# Antibody substitutions against a Streptomyces STAS domain-containing protein

Our target is a STAS domain-containing protein from Streptomyces.

Target sequence: MDVSVEAGDSVASWCGGIRLEVYPLMGRPGVRAIGEIGLDTRTAWREALARLVRSSADRLHVDLSRVTFIDVAGVTDLAVAAQSLSGGRRIVVHRPPPQLARVLAVCWPELGGIEVTP

Starting antibody Fv, numbered sequentially along each chain: VH: EVQLVQSGAEVKKPGSSVKVSCKASGGFSIDSMISWVRQAPGQGLEWMGAIVTILDRTNYAQKFQGRVTITADESTSTAYMELSSLRSEDTAVYYCARVPILTMVLEYWGQGTLVTVSS VL: NFMLTQPHSVSESPGKTVTISCTRSSGSIGEYSVQWYQQRPGSAPTTVIYEGTERPSGVPDRFSGSIDSSSNSASLTISGLKTEDEADYYCQSFNLSTANIIFGGGTKLTVL

The two are predicted to dock like this:
Amino acid sequence: MDVSVEAGDSVASWCGGIRLEVYPLMGRPGVRAIGEIGLDTRTAWREALARLVRSSADRLHVDLSRVTFIDVAGVTDLAVAAQSLSGGRRIVVHRPPPQLARVLAVCWPELGGIEVTP
Amino acid sequence: EVQLVQSGAEVKKPGSSVKVSCKASGGFSIDSMISWVRQAPGQGLEWMGAIVTILDRTNYAQKFQGRVTITADESTSTAYMELSSLRSEDTAVYYCARVPILTMVLEYWGQGTLVTVSS
Amino acid sequence: NFMLTQPHSVSESPGKTVTISCTRSSGSIGEYSVQWYQQRPGSAPTTVIYEGTERPSGVPDRFSGSIDSSSNSASLTISGLKTEDEADYYCQSFNLSTANIIFGGGTKLTVL
Repeated sequence: MDVSVEAGDSVASWCGGIRLEVYPLMGRPGVRAIGEIGLDTRTAWREALARLVRSSADRLHVDLSRVTFIDVAGVTDLAVAAQSLSGGRRIVVHRPPPQLARVLAVCWPELGGIEVTP
Repeated sequence: EVQLVQSGAEVKKPGSSVKVSCKASGGFSIDSMISWVRQAPGQGLEWMGAIVTILDRTNYAQKFQGRVTITADESTSTAYMELSSLRSEDTAVYYCARVPILTMVLEYWGQGTLVTVSS
Repeated sequence: NFMLTQPHSVSESPGKTVTISCTRSSGSIGEYSVQWYQQRPGSAPTTVIYEGTERPSGVPDRFSGSIDSSSNSASLTISGLKTEDEADYYCQSFNLSTANIIFGGGTKLTVL
């Protein structure tokens, strides 16, 4: 059961009890994601990233501290988003689940435009 | 059920190359890689490298860098490991294994391919 | 890369308990998951423990895994030893910085 909520810049999706909610951060360009990033929540994740990269800010923040799981495709969407950034701009990922670093190390070890912080 | 079927045993001379195949009967997975591991007689397991088949992205153990080439053919669902400039210490059983990227568990193993390097 | 050190061999009598250690040389053992494989002569390895403590379907519950951060080690414990448990055992982890799979040196278990 998919439910989408449009409240300003927020994007949310629910499917079969698997959820992802993405909200804009207060006071800086970025988003906080809550839930799981996988097949059933991919549309919401891709939409959030597409909106994020439209910002002109040099550092785009992605808070994953409330994300419990991210699959290979979800990390790929993030990597592609980072590749789309001009010049020295970057995506700063905060407190991701352990899967993110694994996929980055194996699949995109030379990727610029992304920074991971604890 | 995914099975990994490897090519048959080979006898090689020093200085030559060997290319071992590994067919994934269920096809390649978007979130898995094919890893190659060897085991010399009476010795432990030694990781050689891996390929993320969807991305054609390879990682090699430093020991084999420059001598090993790992490739994949998606149309035949077959991965290959080629080891060049063979020496007697390369005599080993060579395994392929399917490894989910999210877990790094060598989940399914091929049957092994014995490569003997002797003059 | 870090090293994973295992004892070369261990032995114990049927019905008893054996523990095989796997000590990480640098960085924390808890930094990445640890797997254990059983290998019988002439066969490919099979997984007996993954993610430090989990058993795949079909593996008897007398096999258990643990992580001890104070000794920077993982352990495989086999209780109620059977002669069929006689095999080589390998621990395995992953080095995030090199994207390399790391195996321990292996332990030969003899059941006397």

Every structure and binding outcome here is a computed prediction rather than a measurement.

## Design 1

Once we make heavy R57T + heavy I101L + light Y32F, binding is expected to decrease relative to the starting parent sequence. In CDR-H2, heavy Arg57 rests against target Pro109, whereas threonine touches target Cys107 and hydrogen-bonds to its backbone. Heavy residue 101 trades target Val103 for Val106, and light Phe32 reaches target Arg102. New contacts, then, need not mean a better design, and we keep the parent.

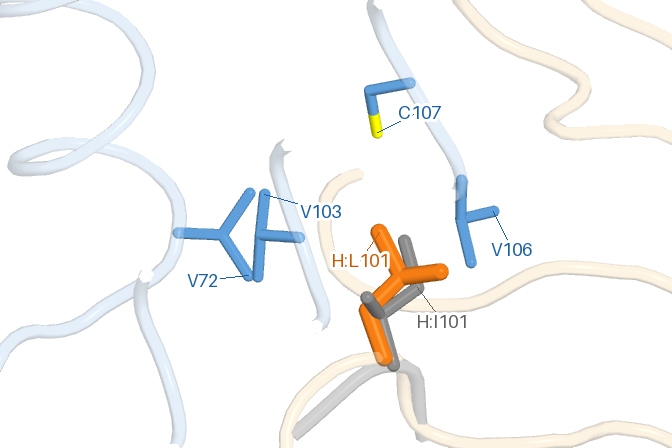
Heavy I101L, with the old side chain gray, the new one orange, and target Val72, Val103, Val106 and Cys107 blue. Throughout, dashed lines are the polar contacts of just the one model drawn; the text counts only contacts that most of the models share.

## Design 2

Heavy S32N is likely an improvement. Neither serine nor asparagine makes steady contact with the target from this CDR-H1 position, and neighboring heavy Asp31 eases away from target Val72. The contacts don't explain the gain, but this becomes our parent sequence.

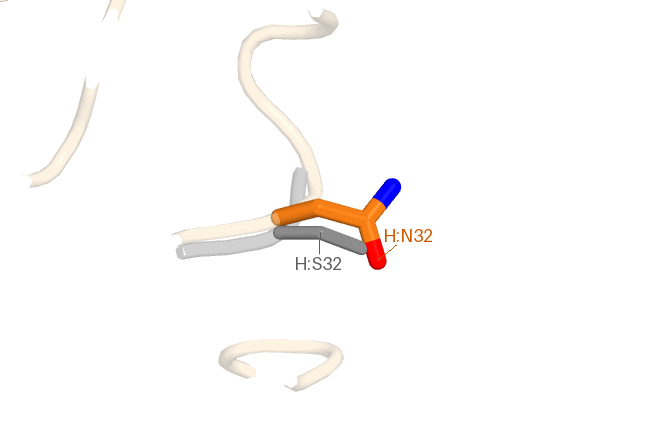
Heavy S32N, with no target residue near enough to draw.

## Design 3

Think of heavy I101G + light L96F as a large predicted downgrade to binding. In the parent, heavy Ile101 of CDR-H3 nestles among target Val72, Val103 and Val106, while light Leu96 of CDR-L3 lies against target Ala101, Arg102 and Ala105. The variant cannot be placed reliably on the target. Glycine plausibly leaves those valines uncovered, though either substitution could be responsible.

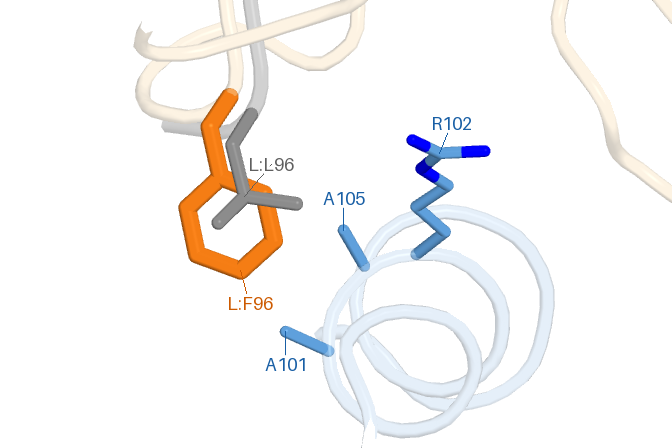
Light L96F, laid onto the parent's pose, beside target Ala101, Arg102 and Ala105.

## Design 4

Carrying heavy D31G + light L96F, the binder is predicted to attach far less firmly. Heavy residue 31 only grazes target Val72 either way, and light Phe96 keeps leucine's target partners, Ala101, Arg102 and Ala105. So the contacts tell us little. Perhaps the ring fits poorly against this helix, or glycine loosens CDR-H1.

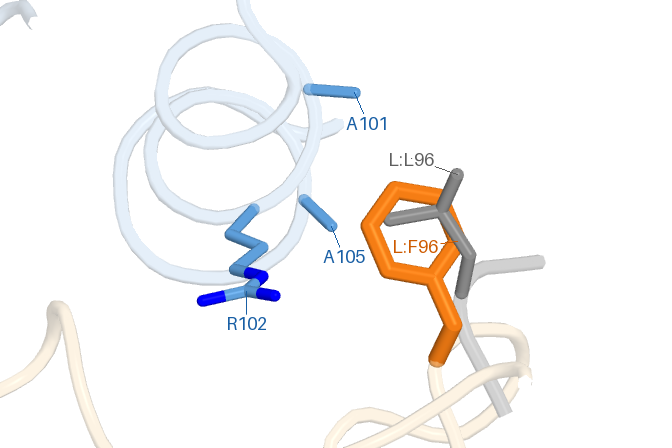
Light L96F with target Ala101, Arg102 and Ala105.

## Design 5

With heavy I101F + heavy T103P in place, binding is expected to fall below that of the parent sequence. Heavy Phe101 keeps all three target valines and adds a backbone hydrogen bond to target Arg102, which heavy residue 103 still only brushes. But look between them: heavy Leu102 loses target Phe69, Asp71 and Val72. The larger ring or the rigid proline may be displacing that leucine.

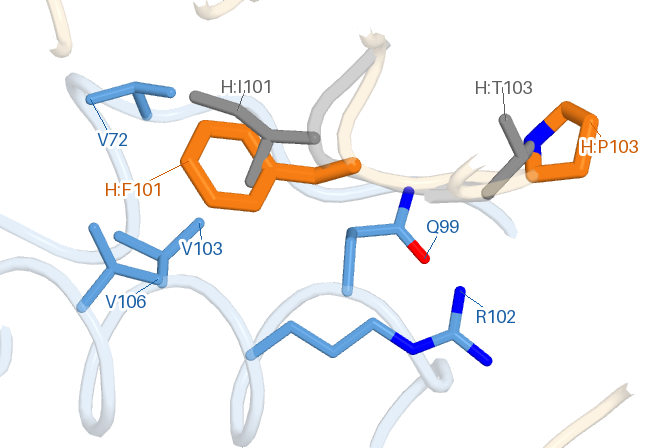
Heavy I101F + heavy T103P, with the parent laid onto the new pose, near target Val72, Gln99, Arg102, Val103 and Val106.

## Design 6

Heavy L55I + light L96Y is likely a major setback. In CDR-H2, heavy residue 55 stays against target Cys107. Light Tyr96 holds target Ala101 and Arg102 but lets go of Ala105. An aromatic ring at light 96 has now accompanied three large losses, which suggests it is too bulky, although it has always come with another substitution.

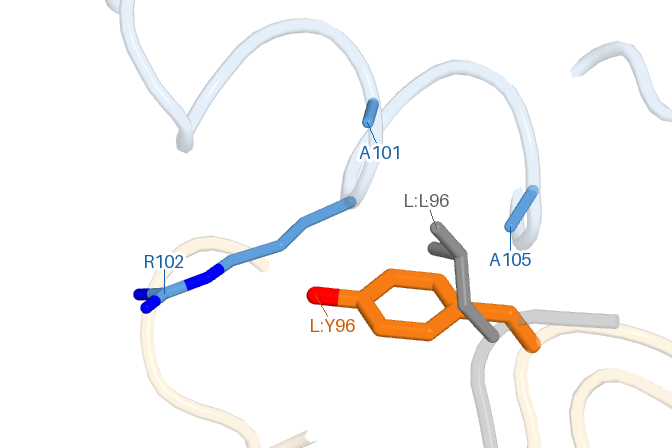
Light L96Y with target Ala101, Arg102 and Ala105.

## Design 7

Read heavy L102Q + light S33Y as a steep downgrade to predicted binding. The parent's heavy Leu102 touches target Phe69, Asp71, Val72 and Gln99, and makes a backbone hydrogen bond to target Arg102. Light Ser33 has no steady partner. The variant yields no trustworthy pose, so we can only infer that polar glutamine suits this partly greasy site poorly. The added tyrosine may also contribute.

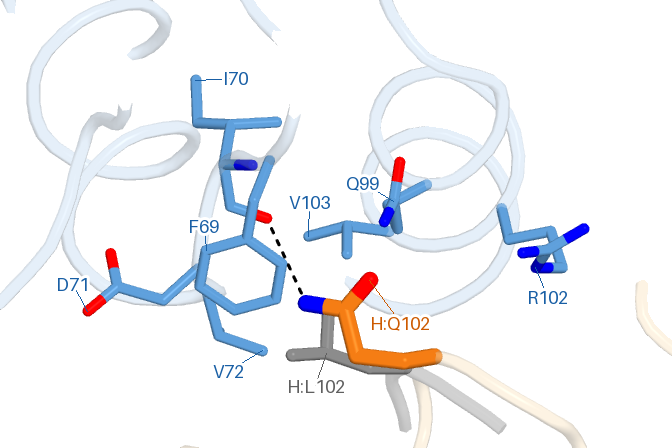
Heavy L102Q among target Phe69, Ile70, Asp71, Val72, Gln99, Arg102 and Val103.

## Design 8

With heavy I101D alone, the binder is expected to hold on far less firmly. Isoleucine covers target Val72, Val103 and Val106, and with aspartate no convincing complex emerges. This time we can blame one substitution. The likely reason is that a carboxylate must shed water to enter this patch, and valine side chains offer nothing in return.

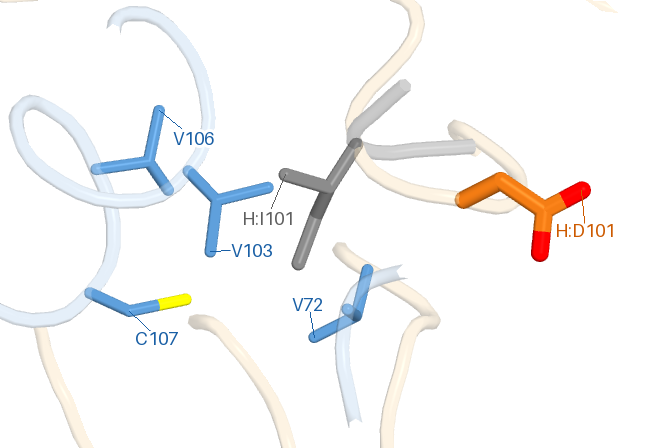
Heavy I101D, laid onto the parent's pose, beside target Val72, Val103, Val106 and Cys107.

## Design 9

Once we introduce heavy L55K, binding is expected to decrease relative to the parent sequence. Leucine leans on target Cys107, and lysine reaches both Cys107 and Trp108. Why would touching more be worse? Probably because it brings a charge to a nonpolar surface that leucine covers at less cost.

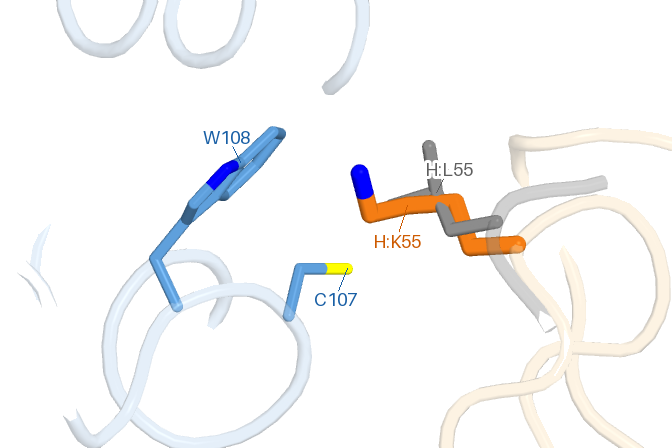
Heavy L55K with target Cys107 and Trp108.

## Design 10

Heavy R57K + light Y32F + light A99G is likely a setback. In this parent, heavy Arg57 lies along target Cys107 and Pro109 and hydrogen-bonds to the Cys107 backbone. Lysine keeps the charge but loses both that bond and the proline contact, hinting that charge alone is insufficient. Meanwhile, light Phe32 picks up target Arg102, and light residue 99 still just skims target Ala105. We cannot separate the three effects.

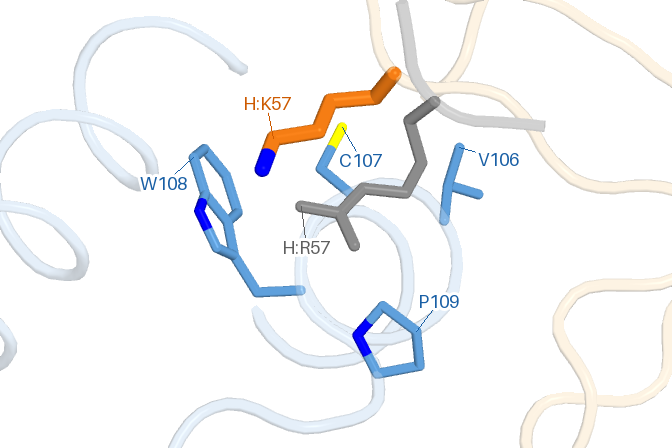
Heavy R57K with target Val106, Cys107, Trp108 and Pro109.

## Design 11

Think of heavy R57Y + heavy T103E as a large downgrade to modelled binding. Tyrosine gives up arginine's hydrogen bond and packing, leaving only a glancing touch on target Val106. You might expect heavy Glu103 to pair with target Arg102, but like threonine it hardly reaches it.

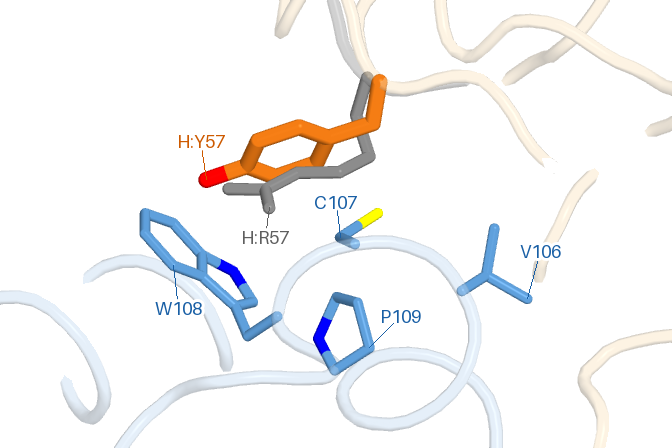
Heavy R57Y with target Val106, Cys107, Trp108 and Pro109.

## Design 12

Carrying only heavy R57F, the binder is predicted to attach far less firmly. Where arginine holds target Cys107 and Pro109, phenylalanine leaves us without a dependable pose. This isolates position 57. Taken with threonine, lysine and tyrosine, it suggests that the site prefers arginine's combination of long reach and a flat, hydrogen-bonding tip.

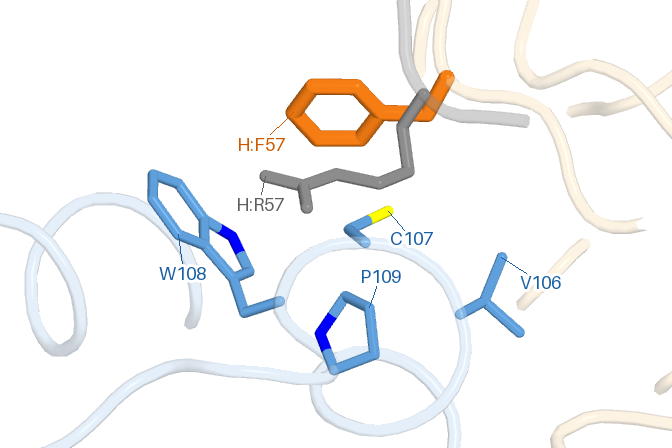
Heavy R57F with target Val106, Cys107, Trp108 and Pro109.

## Design 13

Once we make heavy I101L + light I29S, binding is expected to increase, giving us a new parent sequence. Heavy Leu101 stays on target Val72 and Val106 while releasing Val103. Light residue 29, in CDR-L1, has no steady contact before or after, but nearby light Glu31 now meets target Pro98, perhaps through a loop adjustment. Heavy Met104 also gains target Arg102. Remember that heavy I101L was part of a loss in design 1, so we cannot credit it alone.

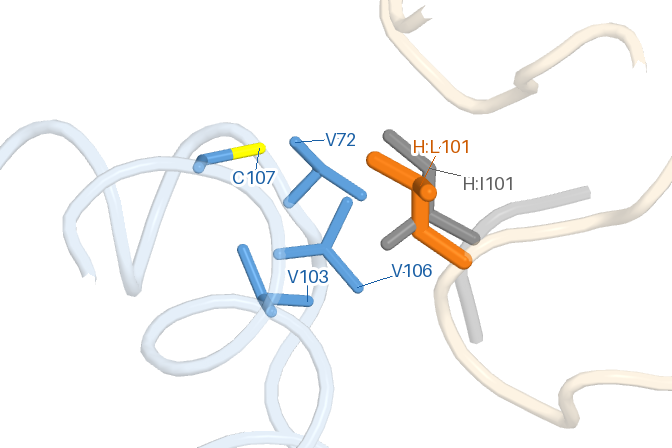
Heavy I101L with target Val72, Val103, Val106 and Cys107.

## Design 14

Heavy D31N + light G52S + light A99G is likely a wash. Heavy residue 31 draws back from target Val72, and light residue 99, stripped of its methyl group, loosens on target Ala105 and Val106. Light residue 52, in CDR-L2, stays clear of the target. The weakened contacts seem to matter little, unless the effects cancel, and the parent stands.

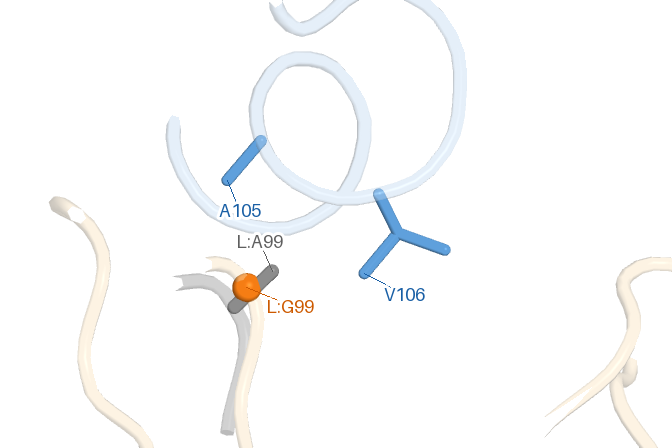
Light A99G with target Ala105 and Val106.

## Design 15

Consider light Y32F neutral for predicted binding. Neither ring makes a lasting target contact here, so the hydroxyl appears dispensable. That hints that the other substitutions caused the losses in designs 1 and 10, although those had different parents. We keep tyrosine.

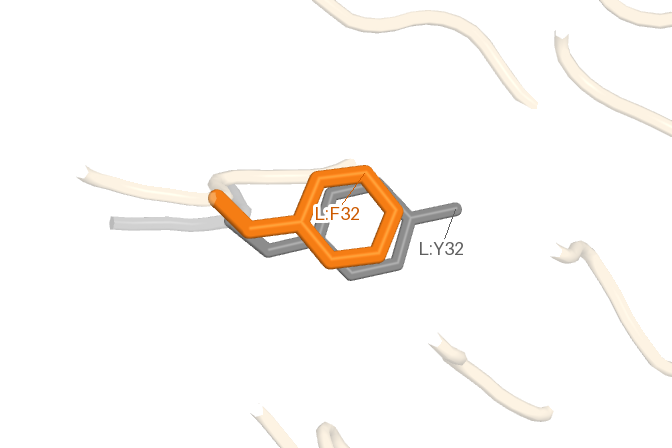
Light Y32F, with no target residue near enough to draw.

## Design 16

Carrying heavy I54F + heavy M104Q + light G52S, the binder is predicted to attach more firmly, and we keep all three. Heavy Phe54 just brushes target Thr76, where isoleucine had no steady contact. Heavy Gln104 retains target Arg102 but loses Val106. Light residue 52 remains off the target, yet neighboring light Glu51 gains a hydrogen bond to target Gln99. Heavy Leu55 and Leu101 also pick up target Trp108 and Cys107, respectively. The benefit may therefore be indirect, and no single substitution can claim it.

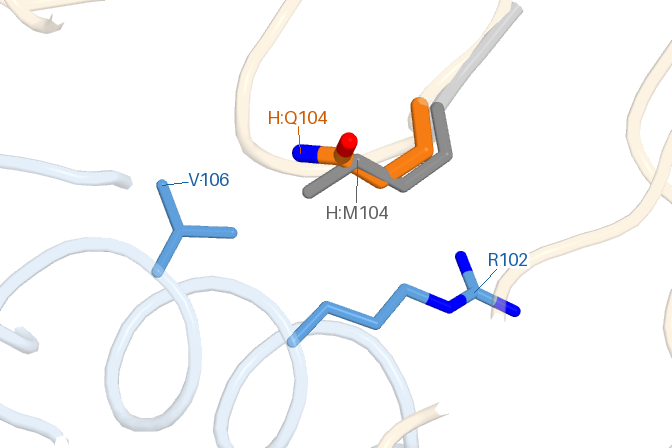
Heavy M104Q with target Arg102 and Val106.

## What this target wants

Design 16 is our best overall, with predicted binding far better than the start. It carries heavy S32N + I54F + I101L + M104Q and light I29S + G52S.

Final sequence: VH: EVQLVQSGAEVKKPGSSVKVSCKASGGFSIDNMISWVRQAPGQGLEWMGAIVTFLDRTNYAQKFQGRVTITADESTSTAYMELSSLRSEDTAVYYCARVPLLTQVLEYWGQGTLVTVSS VL: NFMLTQPHSVSESPGKTVTISCTRSSGSSGEYSVQWYQQRPGSAPTTVIYESTERPSGVPDRFSGSIDSSSNSASLTISGLKTEDEADYYCQSFNLSTANIIFGGGTKLTVL

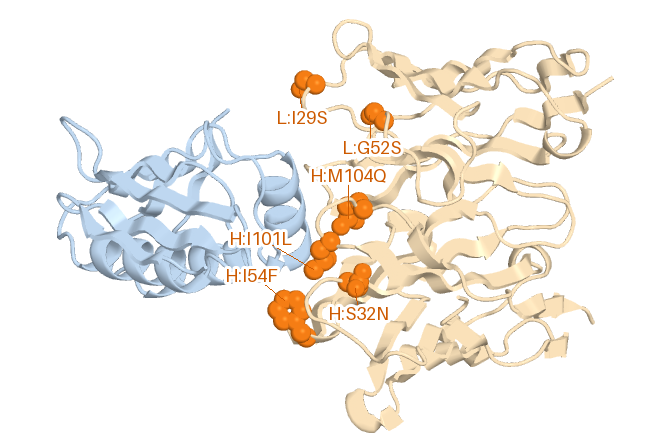
The whole final complex, with the target pale blue, the binder pale orange, and side chains that differ from the start as orange spheres.

So what do the predictions favor? First, medium-sized aliphatic side chains in CDR-H3. Leucine or isoleucine at heavy 101 covers target Val72 and Val106, while heavy Leu102 sits against target Phe69, Asp71, Val72 and Gln99.

Second, they favor a CDR-H2 that grips the target from Val106 to Pro109. Heavy Val52 and Leu55 supply nonpolar packing, and heavy Arg57 hydrogen-bonds to the target backbone, at Val106 in the final model. Every design replacing that arginine fares worse.

Third, the favored design surrounds target Arg102. Light Glu31 and Glu51 form salt bridges with it, while heavy Gln104 and light Phe94 and Leu96 press against it. Those glutamates and light Phe94 are never varied, so their value is inferred from the model alone.

Finally, the predictions argue most directly against aspartate at heavy 101, lysine at heavy 55 and phenylalanine at heavy 57. Less certainly, because the substitutions come in pairs, they also advise against glycine or phenylalanine at heavy 101, glutamine at heavy 102 and aromatic rings at light 96.